# An antibody Fv on a DUF2384 domain-containing protein, swap by swap

The target was a DUF2384 domain-containing protein from Gammaproteobacteria.

Target sequence: MSHYSQQEREQLATLVMGVLNDWNIREEYQITLLGLPEETATRELTKFSRGKALPDDDDLLQRAVHLIGIQHALHVVFPLNPKMPGFWLTTRNRFFRGQPLTVMLEEGLNGMDRVWRHLDCTRNWE

Starting antibody Fv, each chain numbered sequentially from its own first residue: VH: QVQLVESGGNVVQPGRSLRLSCTASGFLSILFAQHWVRQAPDKGLEWVAIIWDGLKKIFYADSVKGRFTISRDNSKDTLYLQMNSLRAEDTAVYYCAKGPSIFSPQDGMDVWGQGTTVTVSS VL: DIQMTQSPSTLSASVGDRVTITCRASQSVSSWLAWYQQKPGKAPKLLIYKASTLQSGVPSRFSGSGSGTEFTLTISGLQPDDFATYYCQQSYSLPTFGQGTKVEIK

Backbone model:
Amino acid sequence: MSHYSQQEREQLATLVMGVLNDWNIREEYQITLLGLPEETATRELTKFSRGKALPDDDDLLQRAVHLIGIQHALHVVFPLNPKMPGFWLTTRNRFFRGQPLTVMLEEGLNGMDRVWRHLDCTRNWE
Amino acid sequence: QVQLVESGGNVVQPGRSLRLSCTASGFLSILFAQHWVRQAPDKGLEWVAIIWDGLKKIFYADSVKGRFTISRDNSKDTLYLQMNSLRAEDTAVYYCAKGPSIFSPQDGMDVWGQGTTVTVSS
Amino acid sequence: DIQMTQSPSTLSASVGDRVTITCRASQSVSSWLAWYQQKPGKAPKLLIYKASTLQSGVPSRFSGSGSGTEFTLTISGLQPDDFATYYCQQSYSLPTFGQGTKVEIK
Repeated sequence: MSHYSQQEREQLATLVMGVLNDWNIREEYQITLLGLPEETATRELTKFSRGKALPDDDDLLQRAVHLIGIQHALHVVFPLNPKMPGFWLTTRNRFFRGQPLTVMLEEGLNGMDRVWRHLDCTRNWE
Repeated sequence: QVQLVESGGNVVQPGRSLRLSCTASGFLSILFAQHWVRQAPDKGLEWVAIIWDGLKKIFYADSVKGRFTISRDNSKDTLYLQMNSLRAEDTAVYYCAKGPSIFSPQDGMDVWGQGTTVTVSS
Repeated sequence: DIQMTQSPSTLSASVGDRVTITCRASQSVSSWLAWYQQKPGKAPKLLIYKASTLQSGVPSRFSGSGSGTEFTLTISGLQPDDFATYYCQQSYSLPTFGQGTKVEIK
């Protein structure tokens, strides 16, 4: 496993939950994007927002990193309207042949990487 | 308070191996790039390697590709550079450096260690 | 690899002078350029990133400009603390540094 400290995972929790709250998407989608078990109670999301440490799980932590990166890229593209990132993710996009959010939900980390690379070409050093 | 402290520099013969360490604390490492940058005596700076730990992405300068390996042990907050098949031209002060964040990938390397010296000579 | 070429290699100046250092890229790096200051026996210090953004804690007499292939670092009113070597570095691709510009006391 990744072996990140509890303090680091607490800080990461606050950051990623801030992103998901700003996107204003259904809690079921937030659970899926993080790679949490499907039956996870929605109050667990509230606990993470309040600083409960994310699980020390490599896939989940990488998902959190990608979600934070996507939000930052969206703020660069849409600096003036805080609702534009969530709107963009839920709006049909010809490049993805559907909603970018759907790509992220269905393809997991691979989908998140595709969305992030589309928004931020500086990640494409190769 | 971000702190980067390198260690492990030594005098070694060509063809030998050496492992450098960088204790890297005071920042959320999963969100930042970490680098090795070297400087030969009386020469300029040369970038060597980068790890984006949270993305599991690693890149190397052509001059060290295949010989050097960058890695991180998250339980120890320590960045490593494993240097194999060392050559005289690898003689340098080796710095570890932090940055940019995934938030601003165009930013520079904002915190540097004080360096550790590697000398490769017969 | 993108080559970065600085000019001049060495520059002699007096306290109070305005000095200008130029950095050229072999191909466009957009605005993905940083400037560093290095004093003998010390690690480099980040001065400017994104071509023109001043790093926190760096004096306002430092400024950067340019985009694409040509960039400039300017020091307005040179101080004794500014005698050092300066490097540009691009991050549009795998990072590369310029060869350095030494600013010496005249």

Everything here is computed: the structures are models, and each verdict came from how a structure prediction model scored the interface, not from a lab assay.

## CDR-H2 and the light-chain loops

The first mutant paired VH p.Phe59Ala + VL p.Tyr92Phe. It came out behind the starting design in the prediction, so the start remained the current lead. VH Phe59, in CDR-H2, had rested its ring against the target's Trp125, and Ala59 reached nothing steadily. VL residue 92, in CDR-L3, touched Trp125 only lightly, with or without its hydroxyl. Nearby, VL Ser91 lost a backbone hydrogen bond to Trp125 and VL Pro95 lost its contact with the same residue. The likeliest reason is the lost aromatic bulk beside Trp125, though the two swaps were never separated.

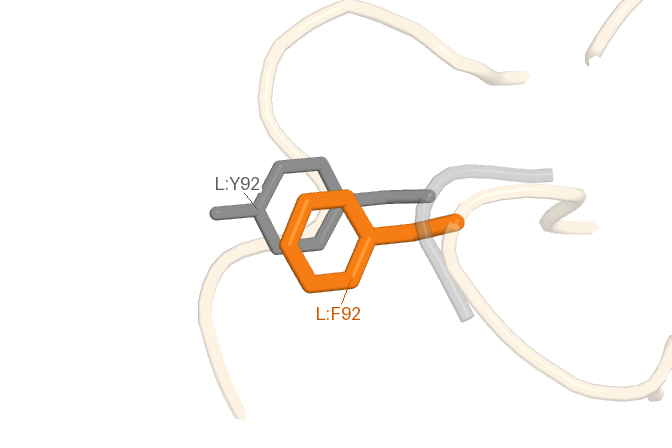
Close-up of VL p.Tyr92Phe, old side chain in gray and new one in orange; no target residue, which would be blue, is close enough to be drawn. Each close-up shows one of several predicted models, with close polar atoms joined by dashes; the text goes by what most predictions agree on, which may be fewer bonds.

Next came a single swap in CDR-L1, VL p.Trp32Tyr. The prediction hardly moved: this mutant ranked about level with the current lead, and the swap was not carried forward. Trp32 had sat against the target's Thr122, and Tyr32 did the same. Around it, VH Gln106 picked up a contact with Thr122 while VH Ile30 let go of Leu61. Both side chains are large and aromatic, which probably explains why one could stand in for the other.

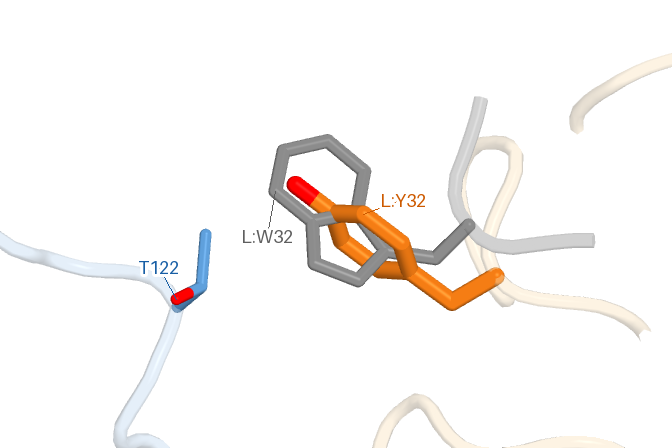
Close-up of VL p.Trp32Tyr beside the target's Thr122.

## CDR-H1 against the target's helices

Three swaps arrived together in the next mutant: VH p.Ile30Ser + VH p.Gln106Asn + VL p.Ser91Val. It was predicted to bind more weakly, and the current lead stayed as it was. VH Ile30, in CDR-H1, had been buried among the target's Tyr4, Leu12, Leu61 and Val65, and Ser30 kept only a light touch on Tyr4. VH Asn106 and VL Val91 each brushed Trp125, but the backbone hydrogen bond from VL residue 91 was gone. The whole pose moved, and VH Asp53 and Asn74 lost their hydrogen bonds to Tyr4. A small polar serine seems a poor match for that greasy pocket, but with three swaps at once the blame can't be assigned.

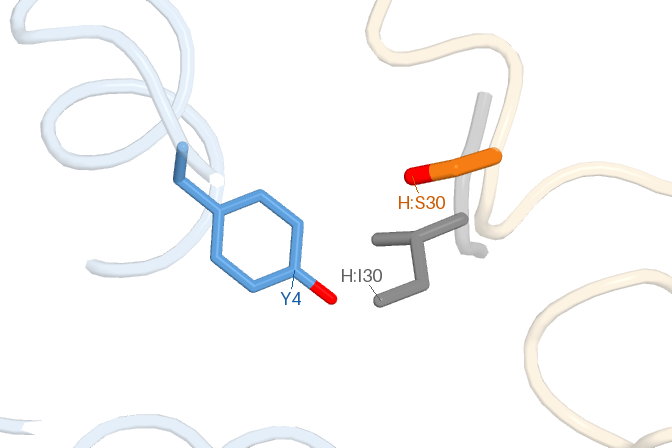
Close-up of VH p.Ile30Ser near the target's Tyr4, with the old binder laid onto the new pose.

Then came another swap at the same position, on its own: VH p.Ile30Val. It was predicted to destabilize the complex by a large margin, so isoleucine stayed. Val30 still met Tyr4, Leu12 and Val65, but no longer Leu61. Across the interface, VL Leu94 also lost Trp125. Valine is just as nonpolar as isoleucine but one carbon shorter, so the pocket may need the full length. Even so, the size of the drop is more than one lost contact readily explains.

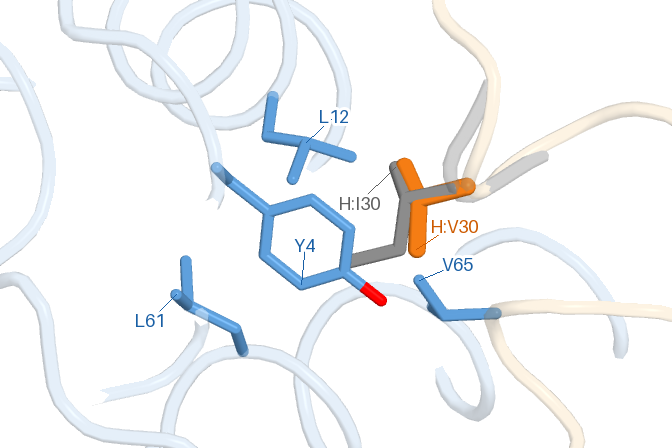
Close-up of VH p.Ile30Val with the target's Tyr4, Leu12, Leu61 and Val65.

## CDR-H3, CDR-H2 and the target's C-terminal end

The next mutant combined VH p.Pro105Ala + VL p.Trp32Tyr + VL p.Ser93Asp. In the prediction it was a near tie with the current lead, and none of the three was kept. VH Pro105, in CDR-H3, had only grazed Thr122, and Ala105 settled against it more firmly. VL Tyr32 held Thr122 as the tryptophan had, and VL residue 93 stayed at the fringe of Trp125 in either form. In CDR-H1, VH Leu31 lost Val65. Small gains and losses may simply have cancelled.

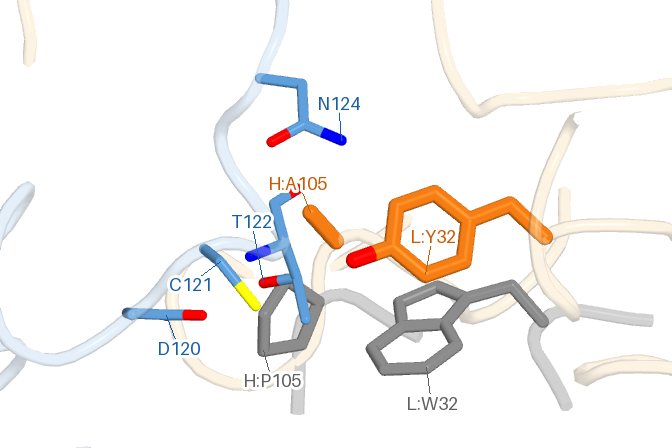
Close-up of VL p.Trp32Tyr and VH p.Pro105Ala with the target's Asp120, Cys121, Thr122 and Asn124.

A single CDR-H2 swap followed, VH p.Ile50Tyr. This mutant came out behind in the prediction, and Ile50 stayed in the current lead. Ile50 had lain against Trp125, and so did Tyr50. No other contact changed, so the contacts don't explain the result. Tyrosine is bulkier and carries a hydroxyl, and one possibility is that this spot had little room for either.

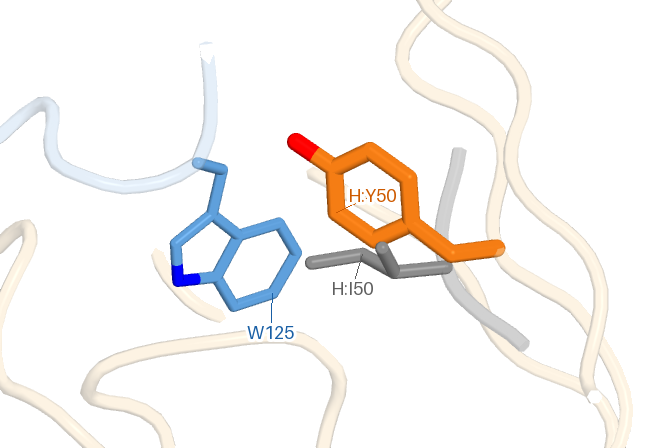
Close-up of VH p.Ile50Tyr beside the target's Trp125.

Back in CDR-H3, with a partner in CDR-L3: VH p.Pro105Leu + VL p.Leu94Pro. The pair was predicted to bind more tightly, and both swaps went into a new current lead. Leu105 reached Arg123 and Trp125, where Pro105 had only skimmed Thr122. VL Pro94 kept the contact with Trp125 that Leu94 had made, and VH Gln106 gained one with Thr122. There were costs as well: VH Ile102 lost Val65, and VH Phe103 lost its backbone hydrogen bond to His72. The longer nonpolar side chain at 105 is a plausible source of the gain, but the two swaps weren't tested apart.

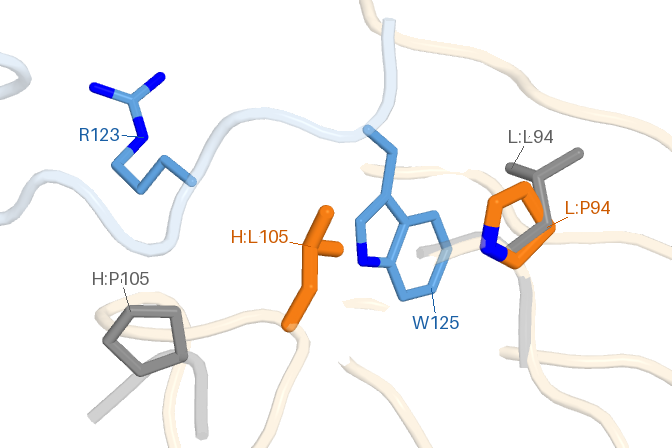
Close-up of VH p.Pro105Leu and VL p.Leu94Pro with the target's Arg123 and Trp125, the old binder laid onto the new pose.

## CDR-H1 and CDR-H3 together

On that lead, the next mutant carried VH p.Ile30Val + VH p.Leu105Tyr. It fell a long way behind in the prediction, and neither swap was adopted. Tyr105 kept Arg123 and Trp125 and added Thr122, so that end of the interface looked well filled. Val30 held on to Tyr4 alone, having lost Leu12, Leu61 and Val65. VH Asp53 and Asn74 lost their hydrogen bonds to Tyr4 too, and VH Lys56 lost Gln62. The shorter side chain at 30 is the natural suspect, since it had also done badly alone, but this pair doesn't prove it.

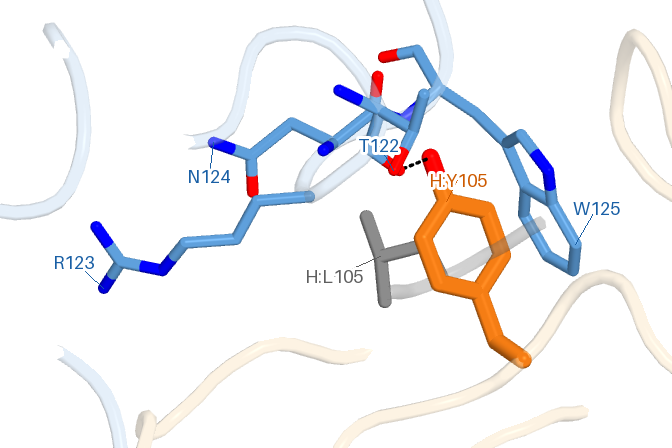
Close-up of VH p.Leu105Tyr with the target's Thr122, Arg123, Asn124 and Trp125.

Valine came back once more, this time in VH p.Ile30Val + VH p.Leu105Pro, the second swap restoring the starting residue at 105. Again the mutant was predicted to bind much more weakly, and the current lead held. Here the model couldn't place the complex reliably, so there are no new contacts to read for either residue. What can be said is that the current lead had Ile30 among Tyr4, Leu12, Leu61 and Val65, and Leu105 on Arg123 and Trp125. Both swaps shortened or trimmed a nonpolar side chain, which may have cost the complex at both ends.

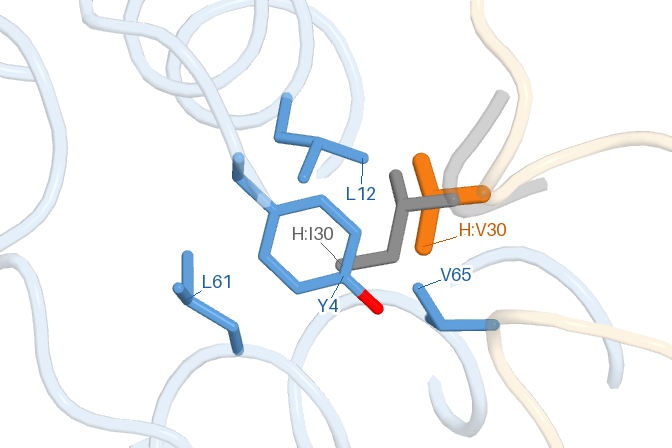
Close-up of VH p.Ile30Val with the target's Tyr4, Leu12, Leu61 and Val65.

## The middle of the heavy-chain face

The next mutant held VH p.Leu55Met + VH p.Leu105Ala + VL p.Ser91Gly. It was predicted to destabilize the complex, and all three swaps were dropped. In CDR-H2, Met55 met the same Val65, His66 and Trp116 as Leu55 had. Ala105 kept Trp125 but lost Arg123, and VL Gly91 lost the backbone hydrogen bond to Trp125. VH Lys57 gained a salt bridge with Asp120, though it also came close to the like charge of Arg117. The smaller side chain at 105 may have contributed, but the three swaps can't be untangled.

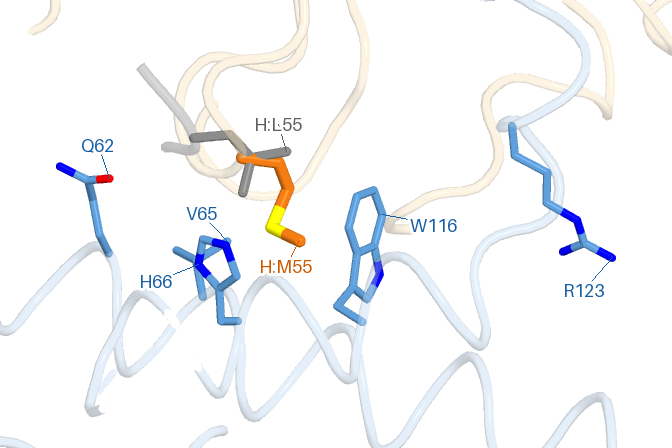
Close-up of VH p.Leu55Met with the target's Gln62, Val65, His66, Trp116 and Arg123.

Then VH p.Gly54Ala + VH p.Gln106Tyr. This one also came out behind in the prediction, and the current lead was unchanged. Residue 54, in CDR-H2, sat at the edge of the interface before and after. Gln106 had used its side chain to hydrogen-bond to the backbone of Thr122. Tyr106 bonded to the backbone of both Cys121 and Thr122, and lay against Cys121 and Trp125. On contacts alone that looks like a gain, so the contacts don't explain the result.

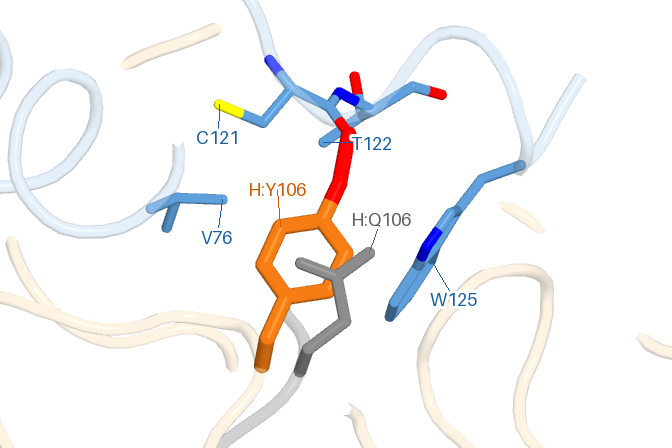
Close-up of VH p.Gln106Tyr with the target's Val76, Cys121, Thr122 and Trp125, the old binder laid onto the new pose.

One swap in CDR-H2 came next, VH p.Trp52Met. It was predicted to bind more tightly, and Met52 joined the current lead. Trp52 had made only a glancing approach to Arg123, while Met52 settled against Trp125. Not everything improved: VH Leu28 and Leu31 both lost Leu12, and VH Lys57 came near the like charge of Arg117. A slimmer, flexible nonpolar side chain probably fitted beside Trp125 better than the broad indole did.

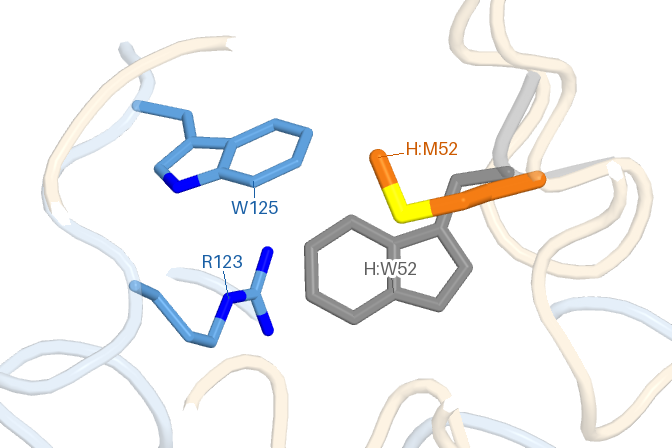
Close-up of VH p.Trp52Met with the target's Arg123 and Trp125.

## The light-chain edge, with CDR-H1

On the updated lead, a light-chain triple: VL p.Trp32Tyr + VL p.Ser91Thr + VL p.Pro94Gly. The prediction showed no real change, and none of the swaps was kept. Trp32 had touched Thr122 and Asn124, and Tyr32 only grazed Thr122. Thr91 made no steady contact, where Ser91 had given a backbone hydrogen bond to Trp125. Gly94 kept only a light touch on Trp125, and VH Leu105 lost that residue. With so much contact gone, a level result is surprising, and the contacts don't account for it.

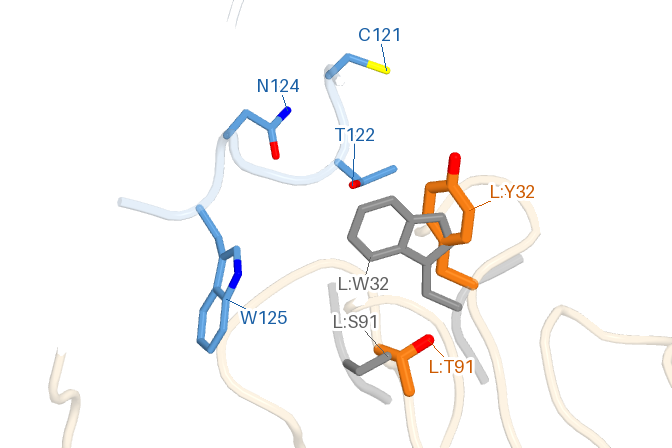
Close-up of VL p.Trp32Tyr and VL p.Ser91Thr with the target's Cys121, Thr122, Asn124 and Trp125.

The next mutant reached into CDR-H1: VH p.Phe32Asp + VL p.Trp32Tyr + VL p.Pro94Gly. It too was computed to be about level, and the current lead carried on. VH residue 32 had no steady target contact as Phe or as Asp. Yet its neighbors Ser29 and Ile30 gained backbone hydrogen bonds to Glu8, and Ile30 regained Leu61. Against that, VH Lys56 lost its salt bridge with Asp58, Gly94 loosened on Trp125, and VL Ser91 lost its backbone hydrogen bond there. Gains on one side may have paid for losses on the other.

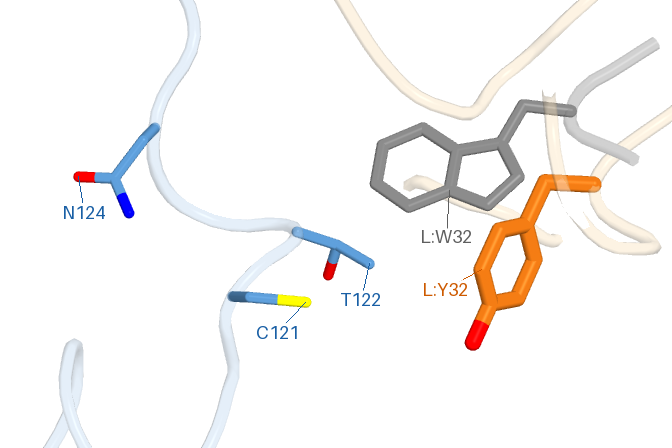
Close-up of VL p.Trp32Tyr with the target's Cys121, Thr122 and Asn124.

VL p.Trp32Tyr then stood alone on this lead. Once more the outcome was flat in the prediction, and the current lead kept Trp32. Tyr32 held on to Thr122 and gave up Asn124. As on the starting design, one large aromatic ring appeared to do the work of the other.

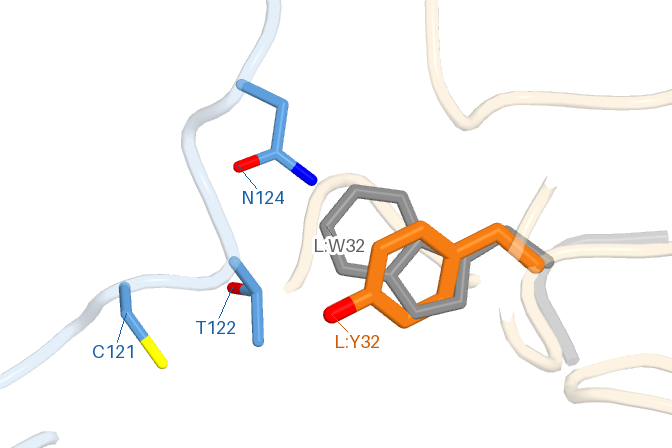
Close-up of VL p.Trp32Tyr alone, with the target's Cys121, Thr122 and Asn124.

After that came VH p.Phe32Asp + VL p.Trp32Tyr + VL p.Ser91Thr. This mutant was predicted to stabilize the complex, and all three swaps entered the current lead. Asp32 still made no steady contact itself, Tyr32 kept Thr122, and Thr91 traded the backbone hydrogen bond to Trp125 for a light touch on Thr122. Elsewhere, VH Ile30 gained a backbone hydrogen bond to Glu8, Trp47 reached Trp125, and Leu55 gained Val65. Lys56 lost its salt bridge with Asp58, but Lys57 moved away from the like charges of Arg117 and Arg123. Since Tyr32 alone had been neutral, the gain may lie with Asp32, Thr91 or the combination, and the contacts can't say which.

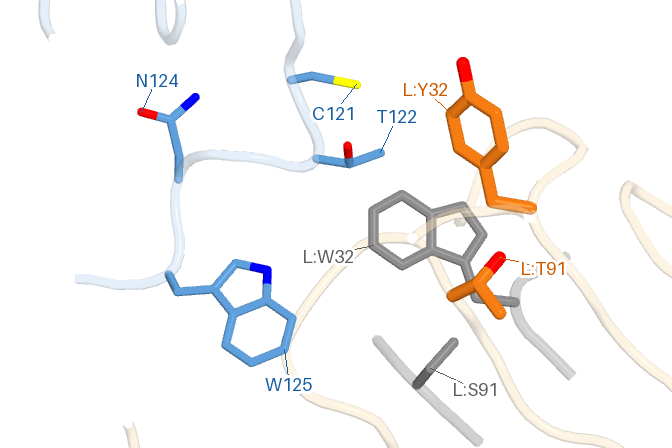
Close-up of VL p.Trp32Tyr and VL p.Ser91Thr with the target's Cys121, Thr122, Asn124 and Trp125.

## The whole interface

That last mutant was the overall best, predicted to bind far more tightly than the start. It carried VH p.Phe32Asp + VH p.Trp52Met + VH p.Pro105Leu + VL p.Trp32Tyr + VL p.Ser91Thr + VL p.Leu94Pro.

Final design: VH: QVQLVESGGNVVQPGRSLRLSCTASGFLSILDAQHWVRQAPDKGLEWVAIIMDGLKKIFYADSVKGRFTISRDNSKDTLYLQMNSLRAEDTAVYYCAKGPSIFSLQDGMDVWGQGTTVTVSS VL: DIQMTQSPSTLSASVGDRVTITCRASQSVSSYLAWYQQKPGKAPKLLIYKASTLQSGVPSRFSGSGSGTEFTLTISGLQPDDFATYYCQQTYSPPTFGQGTKVEIK

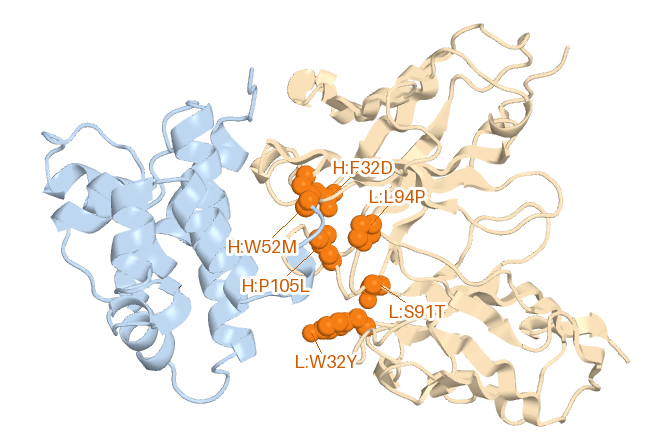
The whole final complex, target in pale blue and binder in pale orange, with the side chains that differ from the start as orange spheres.

## What this target wants from a binder

The predictions favored a mostly nonpolar heavy-chain face with a light-chain edge closing over the target's C-terminal end.

At VH 30, they favored isoleucine, facing Tyr4 and Val65. Valine alone was predicted to be much worse, and serine sat in a weaker triple, so shorter or polar side chains there are best avoided.

Around Trp125, they favored nonpolar side chains of the right size: Ile50 over tyrosine and Met52 over tryptophan, each tested alone. Phe59 looked worth keeping over alanine, though that swap had company. Leu105 arrived in a winning pair, and alanine, proline and tyrosine each appeared in losing combinations on later leads, so leucine is favored there but never proven alone.

On the light chain, position 32 wanted a large aromatic, and tyrosine served as well as tryptophan. Pro94 came in with Leu105, while glycine there appeared only in level combinations. Thr91 was part of one level and one winning triple, so its own value stays open, as does that of VH Asp32.

Charge deserves care. In the final model, VH Lys57 paired with Asp113, and Arg117 and Arg123 lie close by, so general chemistry argues against crowding more positive charge there. No swap tested that directly.

Finally, counting contacts wasn't enough: Tyr50 kept its contact and Tyr106 came with extra ones, yet both mutants were predicted to bind more weakly.